# Minibinder swaps against a Pseudoalteromonas lectin

The binder covered a patch of β-strands and adjoining loops on a lectin from Pseudoalteromonas. Threonine, valine and leucine side chains made up much of the strand surface, while the loops added lysine and acidic residues.

Target sequence: MADFATYGWIKNSTNSTIVITGTHAVHGTWSQQPTPTKIKPGETSQFTQKDPTGAAYGSEGTISMLVVDESATTIGLKFQCGYAQDNYAKSSVDGSGIKVRIKAGSGDDGQSEMLAASWDEGVPGKGHPLYVTWEVLEA

Starting binder, 66 residues in three helices and their loops: DDINSPESLAIKEARIAFILKELKFLGIDFSEAVARDMLRNPSVEEVELIKKTVRRKRRIKEREAQ

Predicted complex (target, then binder):
């Protein structure tokens, strides 16, 4: 009934392959690991992390990635669709020449909300499920 | 299995092991199952580029630590 999942997309808008090195479920389970795990330029990887029925935790997880080029940039993604806590989606970048921007939406119309949003306009602190796109691009 | 030349199987596993070891040393967050899936059936060129990239990250971090 209530869906506390996070539905995520990772769009590679760089000229380099980005590889997924790890995923961690802090809360919830992966119904879909990020696929593909080697994200070619112009491709999008998709994941779904769901809240286990009856657990009432929400979904919370992390994804780690490496940009396969001379910058050797590493990227961390973190997200939560909280049962009792606010939603969040974040990124961290260790390297130069790469940035990450975020679109998000939540609730019954959350995917449409995400698609219509401006980049980096904010992540809805309330509502479920959470829908997030991270776009990785040349800075 | 005998189609797998000693070079083929041993080299693939050594490359994966090397990359996983470097990720661990660097403190780059990874999970073994996901990293191994990412490294499954790559071209030799792809694996070498990933290997070069991980080694470059190590050199960058070593330089920053000085």
């Amino acid at each position: 009934m209530a869906d506390f999942a996070t539905y995520g997309w990772i769009k590679n808008s760089t000229n380099s392959t980005i590889v997924i090195t790890g995923t961690h479920a802090v809360h919830g389970t992966w119904s879909q690991q990020p696929t593909p795990t080697k994200i070619k330029p112009g491709e999008t990887s998709q994941f779904t992390q769901k809240d286990p029925t009856g657990a009432a935790y929400g979904s919370e997880g992390t994804i780690s990635m490496l940009v396969v080029d001379e910058s050797a940039t590493t990227i961390g993604l973190k997200f939560q669709c909280g049962y009792a806590q606010d939603n969040y989606a974040k990124s961290s970048v260790d390297g130069s020449g790469i940035k990450v921007r975020i679109k998000a939406g939540s609730g019954d119309d959350g995917q449409s909300e995400m698609l219509a949003a401006s980049w980096d306009e904010g992540v809805p602190g309330k509502g479920h499920p959470l829908y997030v796109t991270w776009e990785v691009l040349e800075a | 299995d005998d189609i797998n030349s000693p070079e083929s199987l041993a080299i693939k596993e050594a490359r994966i092991a090397f990359i996983l070891k470097e990720l661990k040393f660097l403190g780059i967050d990874f999970s073994e199952a996901v990293a191994r899936d990412m490294l499954r059936n790559p071209s030799v060129e792809e694996v070498e580029l990933i290997k070069k990239t991980v080694r470059r990250k190590r050199r960058i971090k070593e330089r920053e630590a000085q």

All structures and binding outcomes here came from computation, and none was measured. Each mutant was built on and compared with the current lead, initially the starting binder. Swapped residues always belong to the binder.

## 1. Val34→Gln/Met38→Trp/Lys57→Ser

In helix 2, Val34 rested on target Gly22 and Thr23, and Met38 on target Val19, Thr37 and Lys38. Lys57, in helix 3, lay against target Ala72 and Thr74, hydrogen-bonded to the Ala72 and Asp94 backbones, and formed a salt bridge with Asp94.

For this mutant, predicted binding was far worse. No reliable pose emerged. Serine's lack of reach and charge, or tryptophan's bulk, may have been responsible.

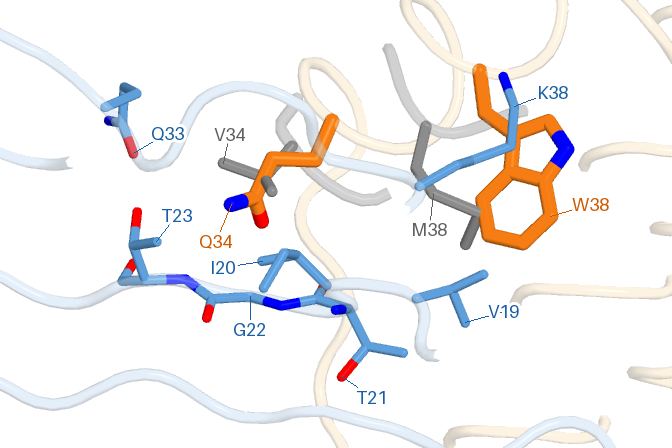
Met38→Trp and Val34→Gln overlaid on the lead's pose, with old side chains gray, new ones orange, and target residues including Val19, Gly22, Thr23 and Lys38 blue. Each close-up shows one of several predicted models, with close polar atoms joined by dashes; only those that persist from model to model count as bonds in the text.

## 2. Asp29→Leu/Ile50→Val

Asp29, in the loop after helix 1, made backbone hydrogen bonds to target Thr21 and Ser64 and also bonded to target His24. Ile50, in helix 3, touched target Val68.

The pair appeared highly detrimental to modelled binding. The binder could not be placed confidently, perhaps because leucine has no polar side chain and valine reaches less far than isoleucine.

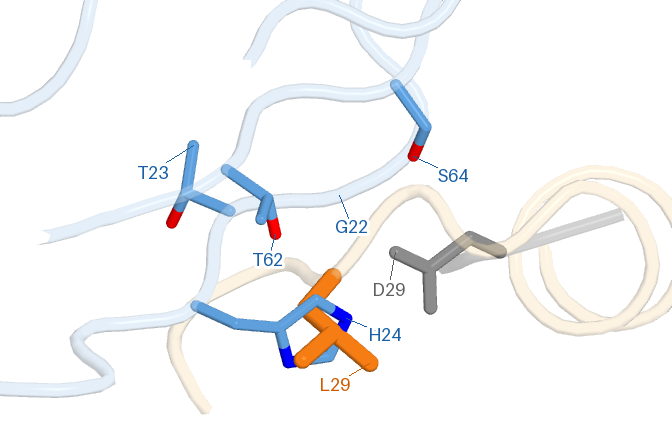
Asp29→Leu overlaid on the lead's pose, near target His24, Thr62 and Ser64.

## 3. Asp29→Asn/Ser31→Thr/Glu46→Asp

Asp29 bonded to target Thr21, His24 and Ser64, while nearby Ser31 paired backbone to backbone with Thr21. Glu46, in helix 3, formed a salt bridge with target Lys40.

The short version: far worse predicted binding. No dependable pose remained to explain why such conservative swaps cost so much.

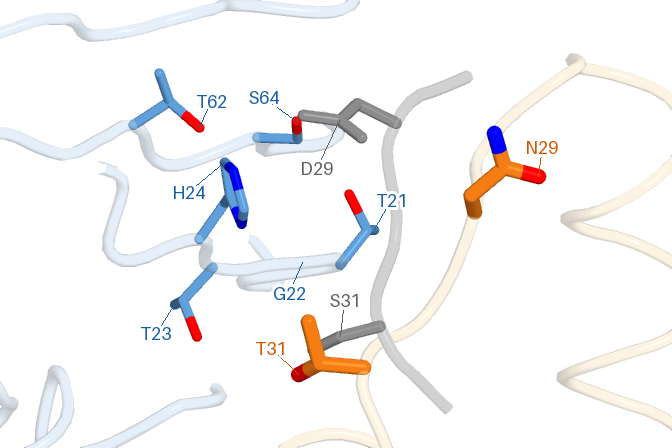
Ser31→Thr and Asp29→Asn beside target Thr21, His24 and Ser64.

## 4. Glu46→Asn/Arg56→Ala

Along helix 3, Glu46 paired with target Lys40, and Arg56 leaned on target Glu70 and Ala72.

This mutant was predicted to bind far worse. Its placement was uncertain. Both swaps removed a charge near an opposite target charge, which plausibly weakened the attraction.

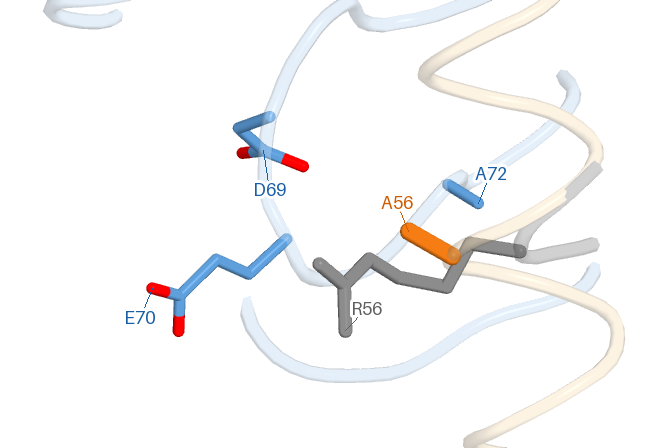
Arg56→Ala beside target Asp69, Glu70 and Ala72.

## 5. Asp29→Asn/Phe30→Val

These loop neighbours both met target Thr21, Asp29 through its backbone and Phe30 by packing. Asp29 also bonded to target His24 and Ser64.

The swaps appeared detrimental to computed binding. Asn29 only grazed target Gly22, His24 and Ser64. Val30 still touched target Thr21, but binder Val34 lost target Thr23. The missing loop hydrogen bonds were a likely cause.

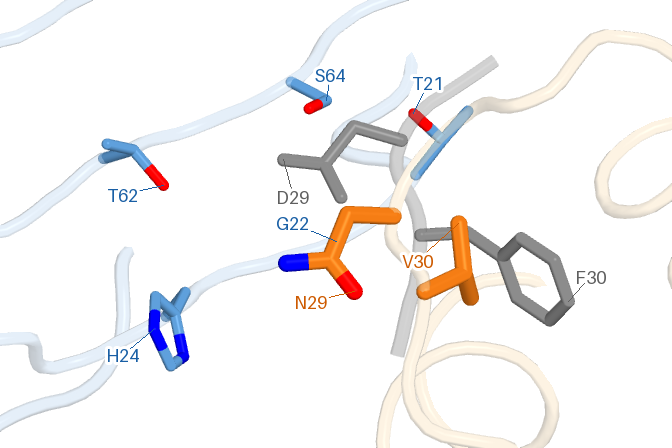
Asp29→Asn and Phe30→Val near target Thr21, His24 and Ser64.

## 6. Asp37→Asn/Glu46→Arg/Arg56→Pro

Asp37, in helix 2, brushed target Thr37. Glu46 paired with target Lys40, and Arg56 lay against target Glu70 and Ala72.

In short, the prediction was far worse binding. There was no trustworthy pose. Proline may have disrupted helix 3, and Arg46 may have repelled the target's lysines.

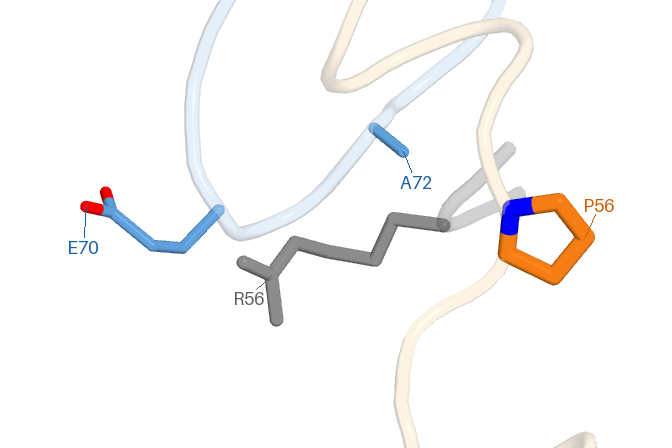
Arg56→Pro overlaid on the lead's pose, near target Glu70 and Ala72.

## 7. Phe30→Leu/Val34→Ile/Lys61→Phe

Phe30 sat on target Thr21, and Val34 on target Gly22 and Thr23. Lys61, late in helix 3, scarcely reached target Asp94.

For this mutant, the modelled interface bound far worse. It had no settled pose. Reshaped hydrophobic side chains might have fitted the strand poorly, and Phe61 offered no charge to complement the aspartate.

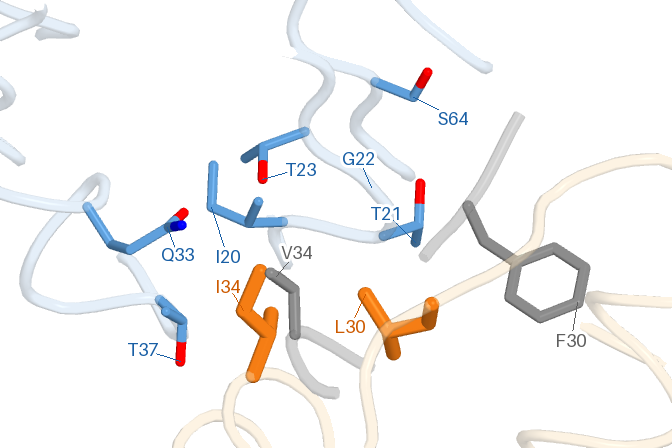
Val34→Ile and Phe30→Leu near target Thr21, Gly22 and Thr23.

## 8. Asp29→Ile/Glu46→Arg/Leu49→Phe

Asp29 bonded to target Thr21, His24 and Ser64. In helix 3, Glu46 paired with target Lys40 and Leu49 skimmed target Val68.

The combination appeared very damaging to predicted binding. The binder's position was unresolved. Losing the polar side chain at 29 and reversing the charge at 46 were both plausible causes.

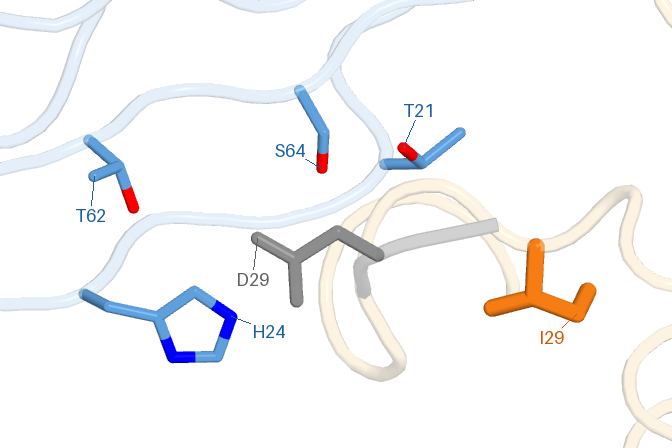
Asp29→Ile overlaid on the lead's pose, near target Thr21, His24 and Ser64.

## 9. Ala35→Lys/Asp37→His/Arg56→His

In helix 2, Ala35 lightly touched target Thr21, and Asp37 target Thr37. Arg56 rested on target Glu70 and Ala72.

The computed verdict: likely far worse binding. No confident placement was found. Histidine, shorter and mostly neutral, may have replaced arginine poorly beside an acidic loop, while Lys35 may have crowded the strand.

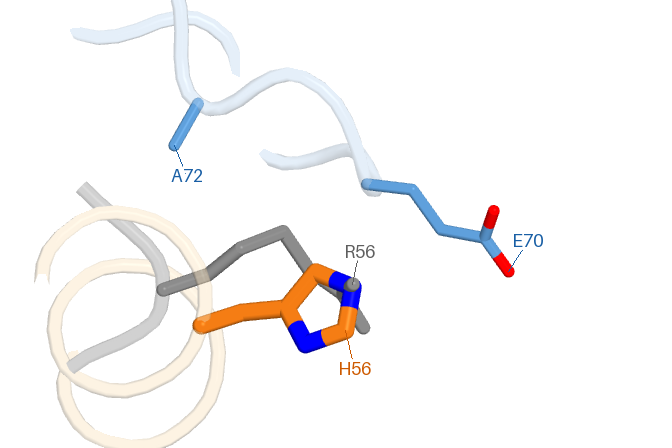
Arg56→His beside target Glu70 and Ala72.

## 10. Leu23→Tyr/Lys61→Ile

Leu23, in helix 1, packed against target Thr21, and Lys61 made marginal contact with target Asp94.

For this mutant, binding was expected to be far worse. The pose was unreliable. Tyrosine was possibly too large for the space, and isoleucine removed a positive charge near the aspartate.

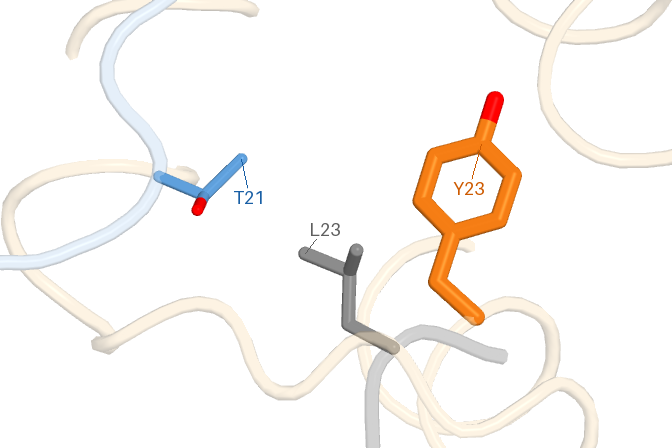
Leu23→Tyr overlaid on the lead's pose, beside target Thr21.

## 11. Asp29→Pro/Ala33→Asn

Asp29 bonded to target Thr21, His24 and Ser64. Ala33, in helix 2, had no consistent target contact.

The pair appeared highly beneficial to predicted binding, and this mutant became the current lead. Pro29 kept the backbone bond to target Thr21 and packed against Ser64, giving up the bonds to Ser64 and His24. Binder Asn33 hydrogen-bonded to target Gln33.

Elsewhere, binder Val34 moved from target Gly22 and Thr23 to Thr21, and binder Glu46 settled against target Lys38. Target Val19 gained packing from binder Ile50 and lost it from Met38. Proline may have stiffened the loop in a suitable shape while asparagine added a polar anchor, but neither swap was tested alone.

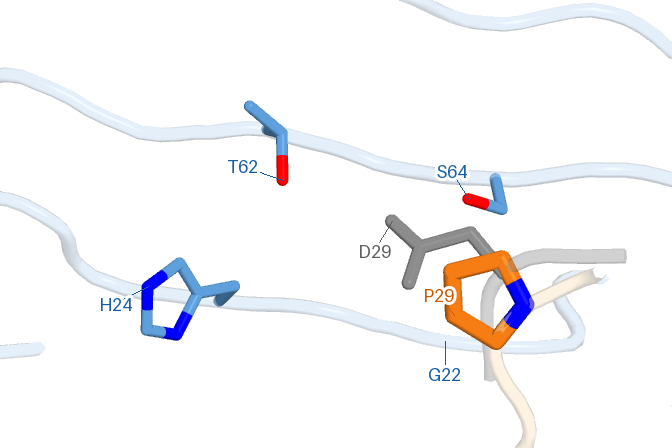
Asp29→Pro near target Gly22, His24 and Ser64.

## 12. Leu23→Asn/Ser31→His/Asn33→Ser

Leu23 touched target Thr21. Ser31 bonded to the backbones of target Thr21 and Thr23 and lay against Gly22, while Asn33 bonded to target Gln33.

The short version: far worse modelled binding. No pose was convincing. Histidine may have crowded the backbone pairing, Asn23 offered less hydrophobic surface, and Ser33 perhaps fell short of the glutamine.

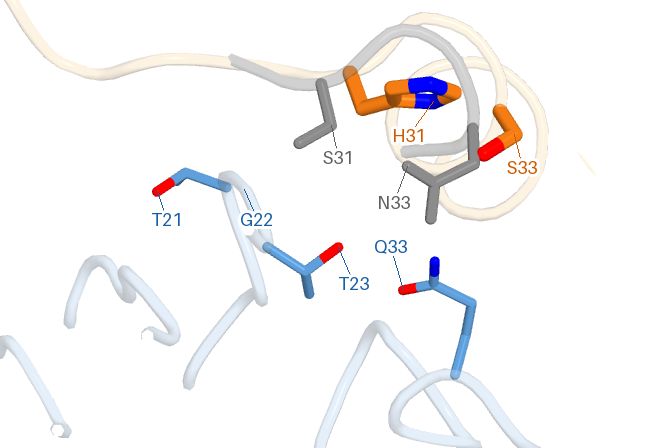
Ser31→His and Asn33→Ser near target Thr21, Thr23 and Gln33.

## 13. Arg36→Gly/Pro42→Tyr/Glu46→Asp

Arg36, in helix 2, had no lasting target contact. Pro42, in the loop before helix 3, grazed target Lys38, which was Glu46's packing and salt-bridge partner in the current lead.

This mutant was predicted to bind better and became the current lead. Tyr42 lay against target Val19 and Lys38 and hydrogen-bonded to target Thr37 and the Lys38 backbone. Asp46 kept the packing and salt bridge, and Gly36 made no steady contact. Tyrosine's ring and hydroxyl plausibly suited this partly hydrophobic, partly polar patch, although its contribution was not isolated.

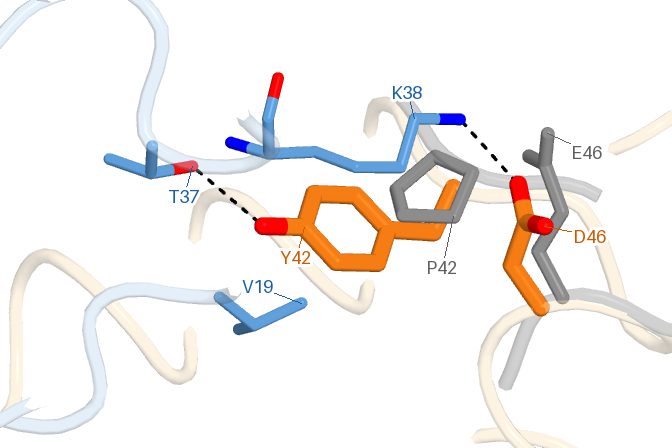
Pro42→Tyr and Glu46→Asp beside target Val19, Thr37 and Lys38.

## 14. Pro29→Tyr/Tyr42→Trp/Val54→Met

Pro29 bonded to target Thr21 and touched Ser64, while Tyr42 engaged target Val19, Thr37 and Lys38. Val54, in helix 3, just reached target Leu66.

These swaps appeared strongly detrimental to computed binding. Tyr29 only brushed target Thr21, and Trp42 kept the packing without the hydrogen bonds. Binder Leu23, Ile28 and Thr53 lost target Thr21, Thr74 and Val68, respectively. New contacts, including Met54 against target Leu66 and Asn33 bonding to target Thr23, apparently could not offset the weakened grip of both loops.

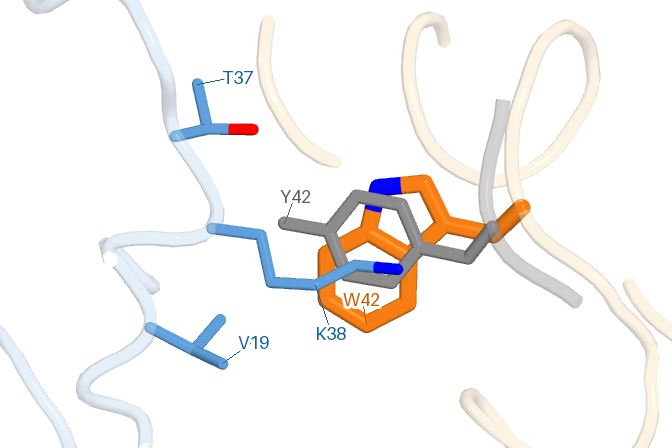
Tyr42→Trp beside target Val19, Thr37 and Lys38.

## 15. Pro29→Leu/Ser31→Thr

Pro29 met target Thr21 and Ser64, and Ser31 bonded to the backbones of target Thr21 and Thr23.

In brief, the prediction was worse binding. Thr31 kept those bonds and touched target Gly22, and binder Asn33 gained contacts with target Thr23 and Gln33. However, Leu29 hardly reached target Thr21, and binder Leu23 and Ile28 again lost their packing. The resemblance to mutant 14 suggested that proline had helped seat this loop.

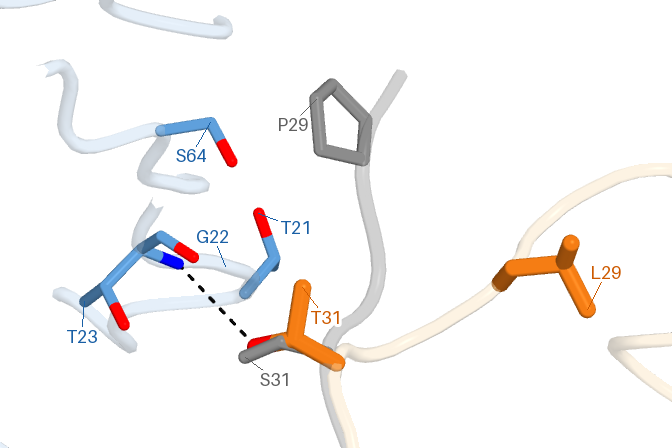
Ser31→Thr and Pro29→Leu near target Thr21, Gly22, Thr23 and Ser64.

## 16. Asp37→Asn/Met38→Val/Leu49→Ile

In the current lead, Asp37 hydrogen-bonded to target Thr37. Met38 skimmed target Val19, and Leu49 target Val68.

For this mutant, modelled binding was far worse. The binder shifted, with Val38 against target Ile20, Thr21, Gly22 and Thr37, and binder Leu39 and Tyr42 also finding new contacts. Asn37 lost its partner, while Ile49 stayed marginal. Binder Pro29 and Ser31 lost their backbone bonds to target Thr21, which probably outweighed the added packing.

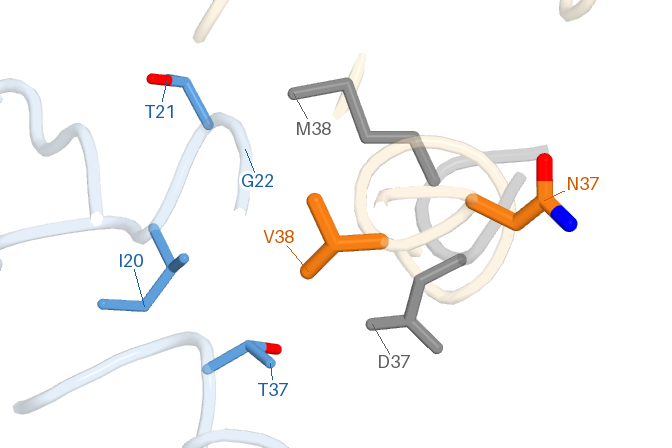
Met38→Val and Asp37→Asn near target Ile20, Thr21, Gly22 and Thr37, with the earlier binder overlaid on the new pose.

## What the predictions favored

The best design was mutant 13, carrying Asp29→Pro/Ala33→Asn/Arg36→Gly/Pro42→Tyr/Glu46→Asp. It was predicted to bind far better than the start, with a confidently modelled interface.

Final sequence: DDINSPESLAIKEARIAFILKELKFLGIPFSENVAGDMLRNYSVEDVELIKKTVRRKRRIKEREAQ

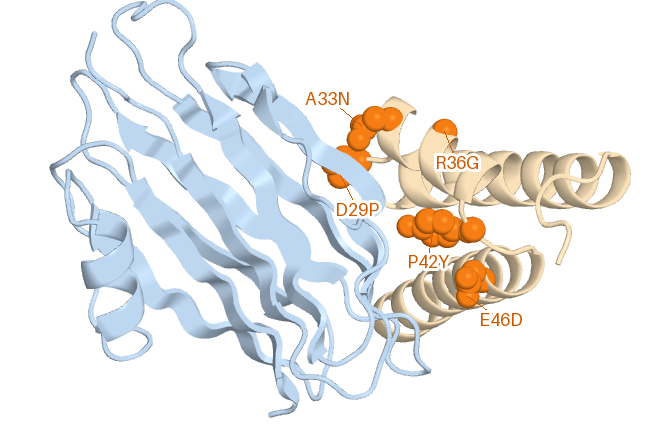
The whole final complex, with the target pale blue, the binder pale orange, and side chains that differ from the start as orange spheres.

The predictions favored a binder loop held to target Thr21 by backbone hydrogen bonds, with rigid proline at 29 and small serine at 31. Hydrophobic Leu23, Phe30 and Val34 on the binder surrounded that threonine, and Ile28 covered target Thr74. Polar side chains at binder positions 33 and 37 bonded to target Gln33 and Thr37, while tyrosine at 42 combined packing and hydrogen bonding around target Val19, Thr37 and Lys38.

Along helix 3, the favored pattern was an acid at 46 facing target Lys38, Ile50 and Thr53 against the target's valines and leucine, and long basic side chains at 56, 57 and 61 near target Glu70 and Asp94.

Every mutant combined swaps, so lessons about single positions remained inferences. The predictions argued against removing or reversing those helix 3 charges, putting proline in that helix, placing aromatic bulk at 23, 29 or 31, and gaining packing at the expense of the backbone bonds to target Thr21.